The target is an ESAT-6-like protein.

Target sequence: MSIISVDTELLQLKSANVKATVDRISTDVQAMKRGLDELQGTWRGSAATNFQGLITEWTITQGKVEAALASINTALASAAATYAQAEQGNTQRFS

Starting binder sequence: STEEIQELVEELAVNLERQLAVLRRFRRAIFSEGSPRIDISKFKQLVARSAEIEAELNRVIRSR

A model of the two together, with the target as the first chain:
């Protein structure tokens, strides 16, 4: 077992862990959207005005978060493709 | 680096879980107690922190 081979597998495992966490964030963002929609439609009385400000701030940040998650998924896909090409195409052979 | 991205997405995931917990408290207050005291400042702090994490993520992603 080579140190290089172990190092490559550890890096690929960390990429898989990042993707799993990104998927968890995406699920939680959808839960937040549903929860905020529900409260916005149901929450009446003295707290409703304060809640509008919360929704506005959240919506701005959530849009930026979603864009960042898309960029991370693209970077992870590119990194995975690069490592796969390095393993297969280190020689110019066809089988 | 992948390690920096991993640390930042983990922090963001924890932050969002805390945001969901605050949202559940808002919901509970409406259904159970008629909206007594609402901790709006904590939610604003969490949202502001998630914006900082997002900005750091973008910087790390672009530097790759």
């Amino acid at each position: 077992m080579s140190i290089i081979s172990v190092d490559t597998e550890l890096l690929q495992l960390k990429s898989a862990n990042v993707k799993a966490t990104v998927d968890r964030i995406s699920t939680d963002v959808q839960a937040m959207k549903r929860g905020l929609d529900e409260l916005q439609g149901t929450w009446r009385g003295s707290a409703a005005t304060n809640f509008q400000g919360l929704i506005t701030e959240w919506t701005i940040t959530q849009g930026k978060v979603e864009a960042a998650l898309a960029s991370i998924n693209t970077a992870l896909a590119s990194a995975a493709a690069t490592y796969a090409q390095a393993e297969q195409g280190n020689t110019q052979r066809f089988s | 680096s992948t390690e920096e991205i991993q640390e930042l997405v983990e922090e963001l995931a924890v932050n969002l879980e805390r945001q969901l917990a605050v949202l559940r408290r808002f919901r509970r207050a409406i259904f159970s107690e008629g909206s007594p005291r609402i901790d709006i400042s904590k939610f604003k702090q969490l949202v502001a922190r998630s914006a900082e994490i997002e900005a750091e993520l973008n910087r790390v992603i672009r530097s790759r």

All structures and binding outcomes here are computed predictions, not measurements.

The first step gives the binder asparagine in place of Glu17 and glutamine in place of Glu54. Glu17 forms a salt bridge with target Arg24 but lies near the like-charged Asp28; Glu54 rests on target Lys64 and Val65. The variant is predicted to bind about as well as the parent sequence, the best design so far, which is replaced only when a step improves on it. Asn17 merely grazes target Asp28, perhaps shedding attraction and repulsion together, while Gln54 keeps the old packing.

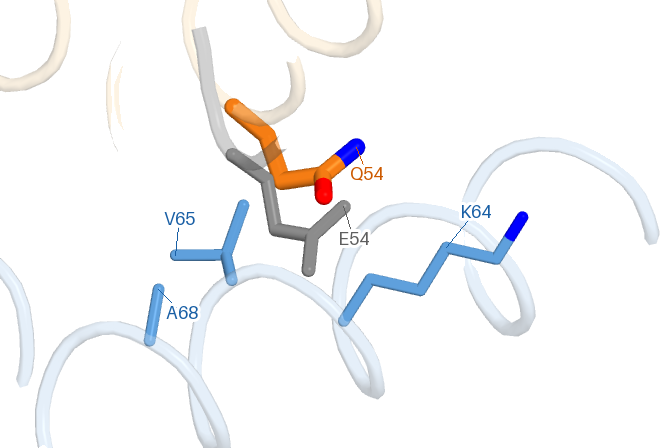
Glutamine (new, orange) in place of Glu54 (old, gray), with target Lys64, Val65 and Ala68 (blue). Each close-up shows one of several predicted models, with close polar atoms joined by dashes; the discussion ignores those that don't recur across predictions.

Next come leucine in place of Arg27, which pairs with target Glu38 and touches Leu39, and tryptophan in place of Ser35, a loop residue without lasting contact. Affinity is estimated to be lower than the parent's. The binder shifts, Leu27 meets target Met32, and Trp35 finds no partner. The lost salt bridge is a plausible cause, though neither mutation is tested alone.

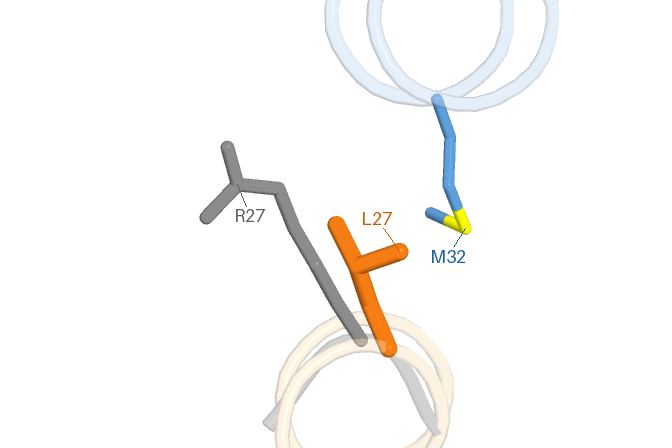
Leucine in place of Arg27 near target Met32, with the old binder overlaid on the new pose.

The third step puts arginine in place of Gln19 and histidine in place of Ile61. Gln19 touches target Met32 and hydrogen-bonds to Trp58; Ile61 lies against target Ser71 and Ile72. The modelled effect is to reduce binding greatly. No reliable bound arrangement emerges, so contacts cannot explain the loss.

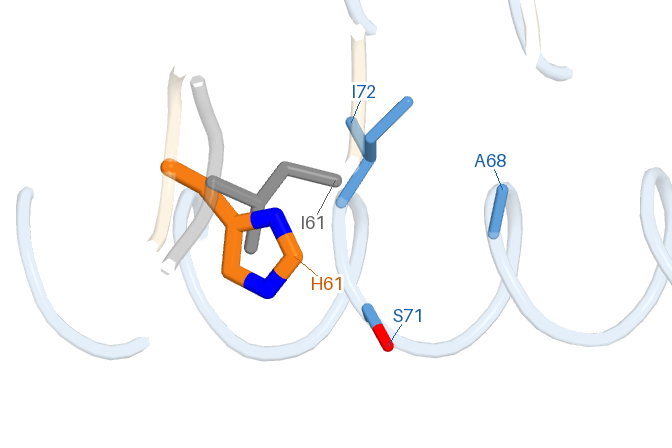
Histidine in place of Ile61, overlaid on the earlier pose beside target Ala68, Ser71 and Ile72.

Glutamine in place of Glu10 is then paired with valine in place of Ile38. Glu10 hydrogen-bonds to target Thr21 and pairs with Arg24, while Ile38, in the loop, touches target Trp43. Predicted binding is essentially no different from the parent's. Neither new residue holds a contact, suggesting that the old interactions contribute little.

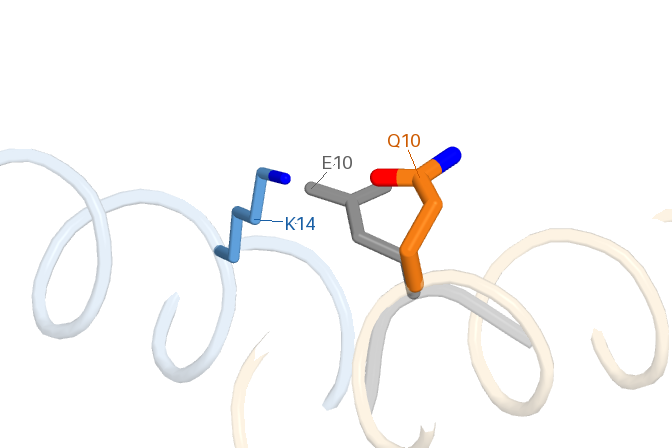
Glutamine in place of Glu10, with target Lys14 and the old binder overlaid on the new pose.

The fifth step isolates arginine in place of Gln19, the partner of target Met32 and Trp58. Estimated affinity falls below that of the parent sequence. Arg19 hydrogen-bonds to target Thr61 instead, and the binder moves. A long, charged side chain probably fits poorly in this largely nonpolar site.

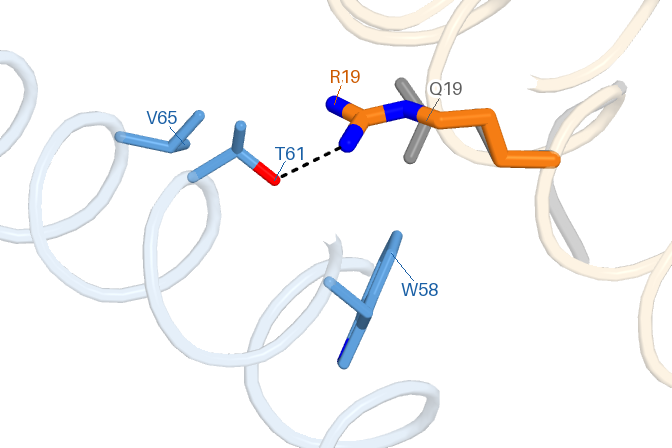
Arginine in place of Gln19 near target Trp58, Thr61 and Val65, with the old binder overlaid on the new pose.

Now consider histidine in place of Leu20, which contacts target Asp28, Ala31 and Met32, with alanine in place of Glu54, beside target Lys64 and Val65. Together they do essentially nothing to computed binding. In a shifted pose, His20 touches target Ile25 and hydrogen-bonds to Asp28, and Ala54 retains its neighbors. New packing along the binder's first helix may offset the loss of the Arg27 salt bridge.

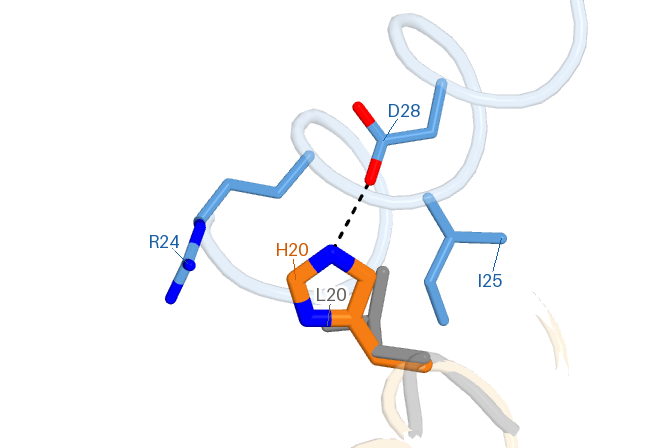
Histidine in place of Leu20 near target Arg24, Ile25 and Asp28, with the old binder overlaid on the new pose.

The seventh step puts isoleucine in place of Val47, which faces target Glu57, Trp58 and Thr61 from the second helix. This variant is predicted to be a stronger binder and becomes the parent sequence. Ile47 keeps those contacts and also reaches target Leu54, so its extra carbon probably fills spare hydrophobic space.

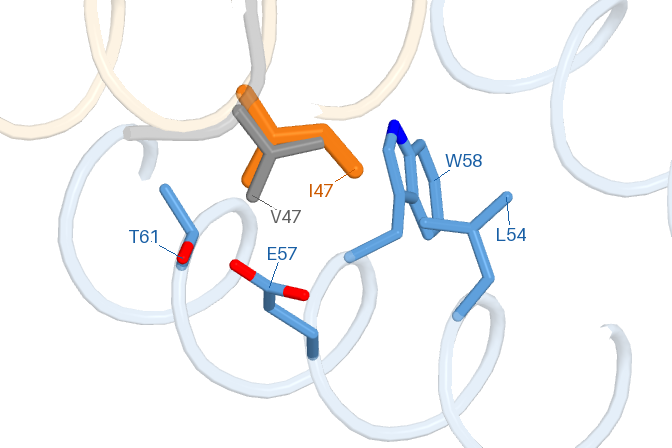
Isoleucine in place of Val47, with target Leu54, Glu57, Trp58 and Thr61.

Leucine in place of Ala13 and phenylalanine in place of Leu57 follow; the old residues touch target Ile25 and Ile72, respectively. Affinity is estimated to be lower than the new parent's. Leu13 adds target Thr21 and Arg24, and Phe57 adds target Ala68 and Leu69, but binder Leu16 loses target Val29 and binder Phe43 loses target Trp58. The added bulk may prop the helices away from the target.

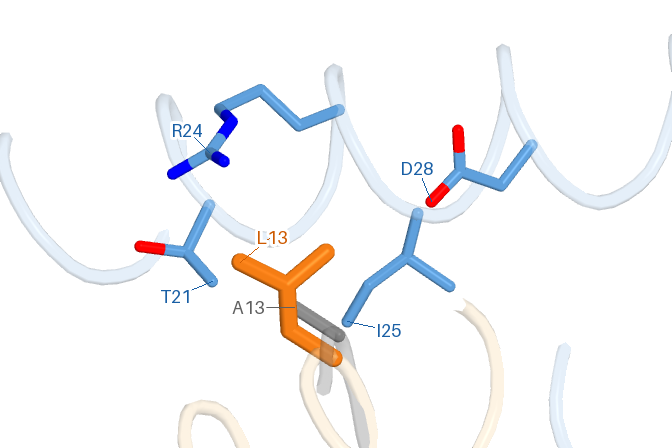
Leucine in place of Ala13, with target Thr21, Arg24, Ile25 and Asp28.

The ninth step tries leucine in place of Val9, which rests on target Thr21. Its predicted effect is to reduce binding. Leu9 meets target Lys14 and Ile72 instead, the binder shifts, and its Glu3 loses a salt bridge to that lysine. The longer side chain apparently does not fit the original alignment.

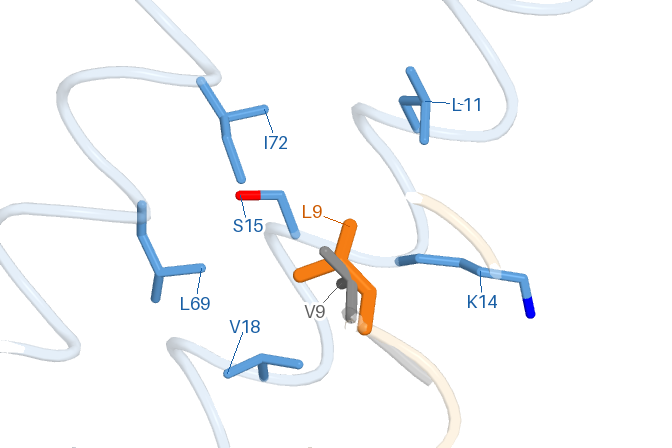
Leucine in place of Val9 near target Lys14, Val18 and Ile72, with the old binder overlaid on the new pose.

Next are tyrosine in place of Phe26, which contacts target Leu39, Trp43 and Phe51, and leucine in place of Ile38, also against that tryptophan. The variant is expected to bind much like the parent. Tyr26 retains only target Phe51, while Leu38 keeps target Trp43. This end of the interface seems to tolerate conservative changes.

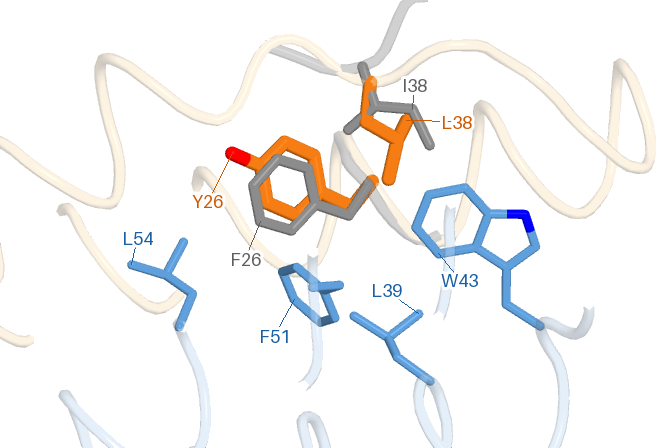
Tyrosine in place of Phe26 and leucine in place of Ile38, with target Leu39, Trp43, Phe51 and Leu54.

The eleventh step puts threonine in place of Glu3, the salt-bridge partner of target Lys14, and tyrosine in place of the terminal Arg64, which has no stable contact. Estimated affinity rises, and both mutations join the parent sequence. Thr3 hydrogen-bonds to target Lys14, Tyr64 brushes target Ala75 and Leu76, and binder Ile5 gains target Val18. Either end of the binder could supply the benefit.

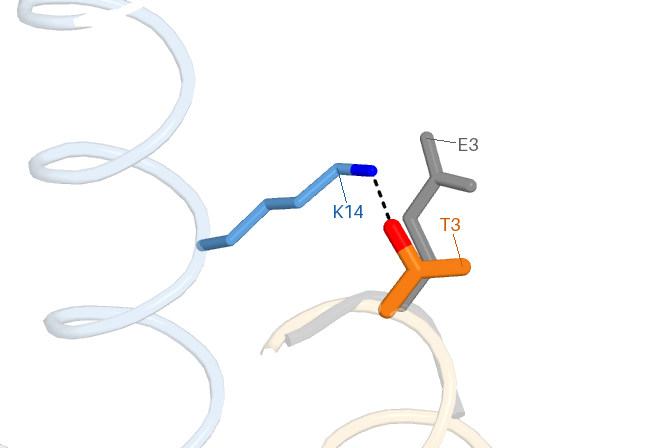
Threonine in place of Glu3, with target Lys14.

Phenylalanine in place of Leu16 comes with aspartate in place of Lys44. Leu16 sits against target Ile25, Asp28 and Val29; Lys44 touches target Leu54 and pairs with Glu57. The computed effect is a large loss of binding, and the binder cannot be placed reliably. Crowding by the ring and repulsion from target Glu57 are possibilities, with no contacts to confirm either.

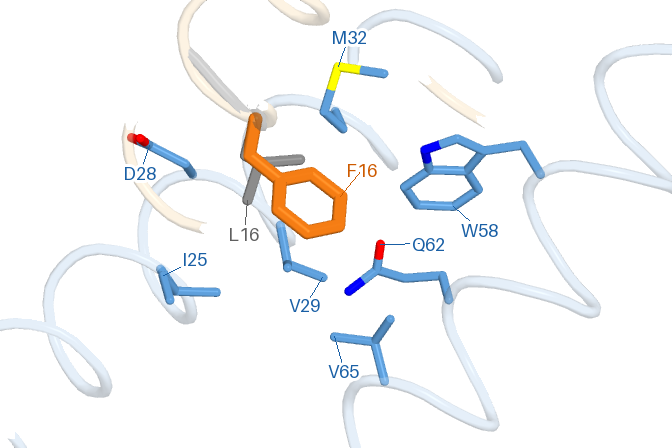
Phenylalanine in place of Leu16, overlaid on the earlier pose among target Ile25, Val29, Met32 and Trp58.

The thirteenth step puts valine in place of Leu20, against target Asp28, Ala31 and Met32, and proline in place of Tyr64, near target Ala75 and Leu76. The variant is predicted to be a far weaker binder. Val20 misses target Ala31, Pro64 holds no contact, and binder Leu12 and Leu16 lose some packing. Shorter reach at either mutated position may be responsible.

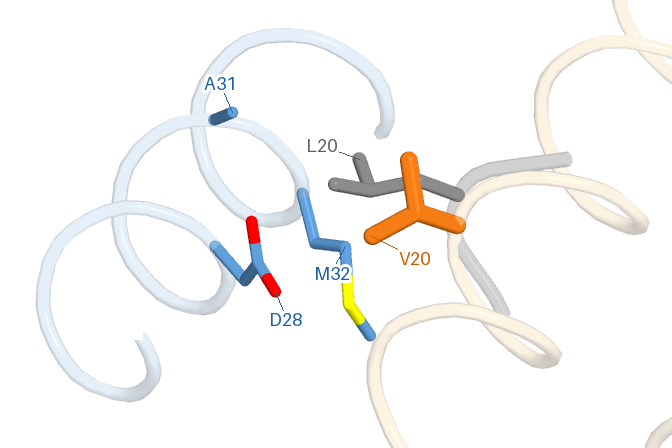
Valine in place of Leu20, with target Asp28, Ala31 and Met32.

Lysine in place of Ala13, a neighbor of target Ile25, is tried alone. Affinity is estimated to be lower than the parent's. Lys13 touches target Thr21 and Ile25 but approaches the positive Arg24, and binder Ile5, Leu12 and Leu16 lose contacts. As with leucine here, bulk seems to disturb nearby packing, now perhaps compounded by repulsion.

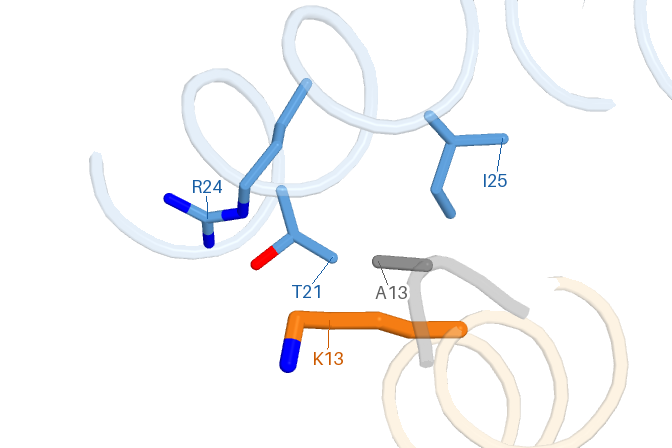
Lysine in place of Ala13, with target Thr21, Arg24 and Ile25.

The fifteenth step puts aspartate in place of both Thr3, hydrogen-bonded to target Lys14, and Glu10, paired with target Arg24. The modelled effect is to improve binding, and both mutations are carried forward. Asp3 forms a salt bridge with target Lys14, while Asp10 only grazes target Thr21. Binder Gln6 now touches target Asn17 and hydrogen-bonds to Thr21 and the Val18 backbone. The gain may come from the restored charge pair, this polar network, or both.

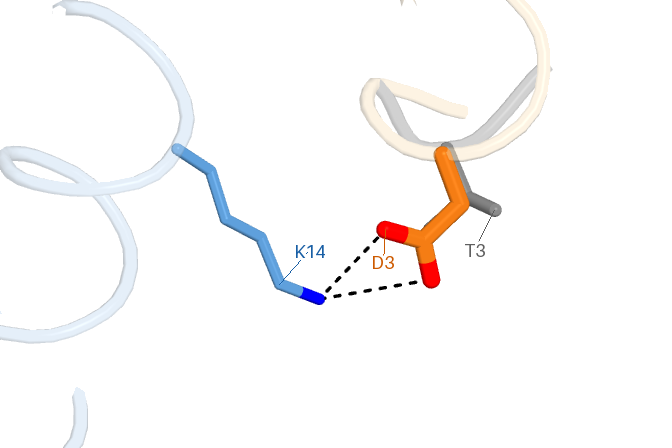
Aspartate in place of Thr3, with target Lys14.

Next come glutamate in place of Ile47, seated on target Leu54, Trp58 and Thr61, and leucine in place of Asn58, which brushes target Ala68. The variant is predicted to bind far more weakly than the parent sequence. Leu58 settles on that alanine, and Glu47 contacts target Glu57 and hydrogen-bonds to Thr61 but leaves Leu54 and Trp58. Trading hydrophobic packing for an acid beside another acid is the likely cost, though it is not isolated.

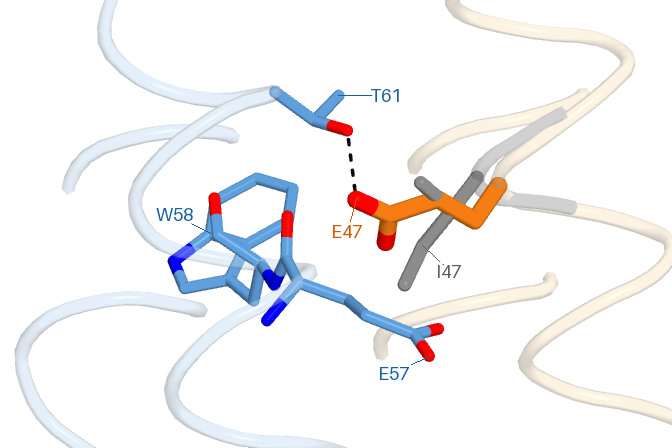
Glutamate in place of Ile47 near target Glu57, Trp58 and Thr61, with the old binder overlaid on the new pose.

The seventeenth step puts glutamate in place of Asp10 and phenylalanine in place of Ala51; the old residues lightly touch target Thr21 and Thr61, respectively. Estimated affinity drops far below the parent's. Glu10 still grazes target Thr21 and Phe51 lies on target Thr61 and Lys64, but binder Gln6 loses its recent contacts. That network may depend on Asp10, although the bulky ring could also do harm.

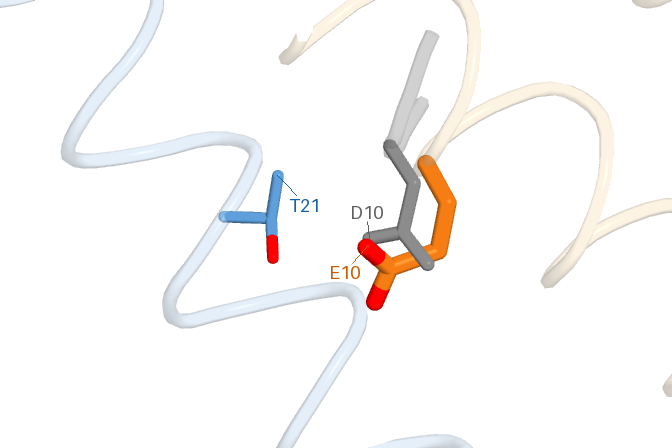
Glutamate in place of Asp10, with target Thr21.

Tryptophan in place of Leu20, against target Asp28, Ala31 and Met32, is combined with glutamine in place of Leu57, against target Ile72. The predicted effect is a sharp reduction in binding. Gln57 keeps its partner, but the pose changes, Trp20 holds no contact, and binder Leu23 loses target Gly35 and Leu39. The indole may be too large for the site, and a polar residue at position 57 may add to the cost.

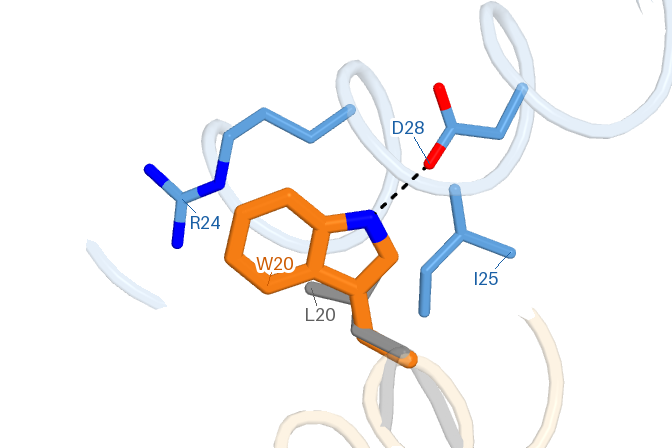
Tryptophan in place of Leu20, with target Arg24, Ile25 and Asp28 and the old binder overlaid on the new pose.

The nineteenth step puts alanine in place of Glu17, near target Asp28, and tyrosine in place of Ile61, on target Ser71 and Ile72. The variant is predicted to bind about as well as the parent, which is retained. Ala17 makes no lasting contact and Tyr61 keeps the same partners, suggesting that the like-charge approach costs little and that position 61 has room for a ring.

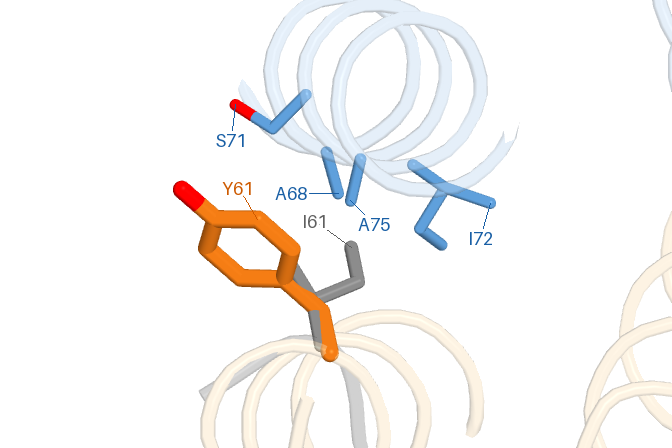
Tyrosine in place of Ile61, with target Ala68, Ser71, Ile72 and Ala75.

The best design overall has aspartate in place of Glu3 and Glu10, isoleucine in place of Val47, and tyrosine in place of Arg64. Its interface is modelled with confidence, and it is predicted to bind far better than the starting design.

Final binder sequence: STDEIQELVDELAVNLERQLAVLRRFRRAIFSEGSPRIDISKFKQLIARSAEIEAELNRVIRSY

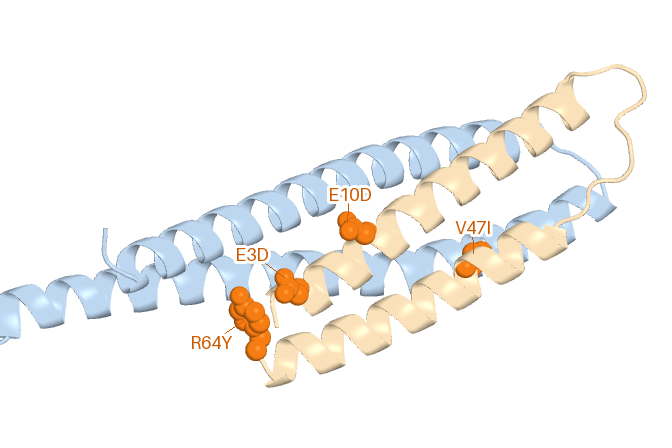
The final complex, with the target pale blue, the binder pale orange and side chains changed from the start as orange spheres.

Against this target, the predictions favor a closely fitted hydrophobic face on two helices. Binder Leu12, Leu16, Leu20 and Leu23 cover the target from Ile25 to Leu39, Phe43 and Ile47 meet target Leu54 and Trp58, and Leu57 and Ile61 meet target Ile72. Isoleucine at position 47 is the only mutation predicted to help on its own. Elsewhere, modest size is preferred: valine at 9, alanine at 13 and leucine at 20, where histidine is also tolerated in one pairing.

Around this core, the favored design pairs binder Asp3, Arg27 and Lys44 with target Lys14, Glu38 and Glu57, respectively. It keeps its own Gln6 and Gln19 for hydrogen bonds, with a short acid at 10 and tyrosine at 64, while positions 17, 38 and 54 appear more forgiving. The predictions argue against extra bulk at 9 or 13 and arginine at 19. Less directly, through paired mutations, they also discourage large rings at 16, 20 or 51, valine at 20, and acids at 44 or 47 facing target Glu57.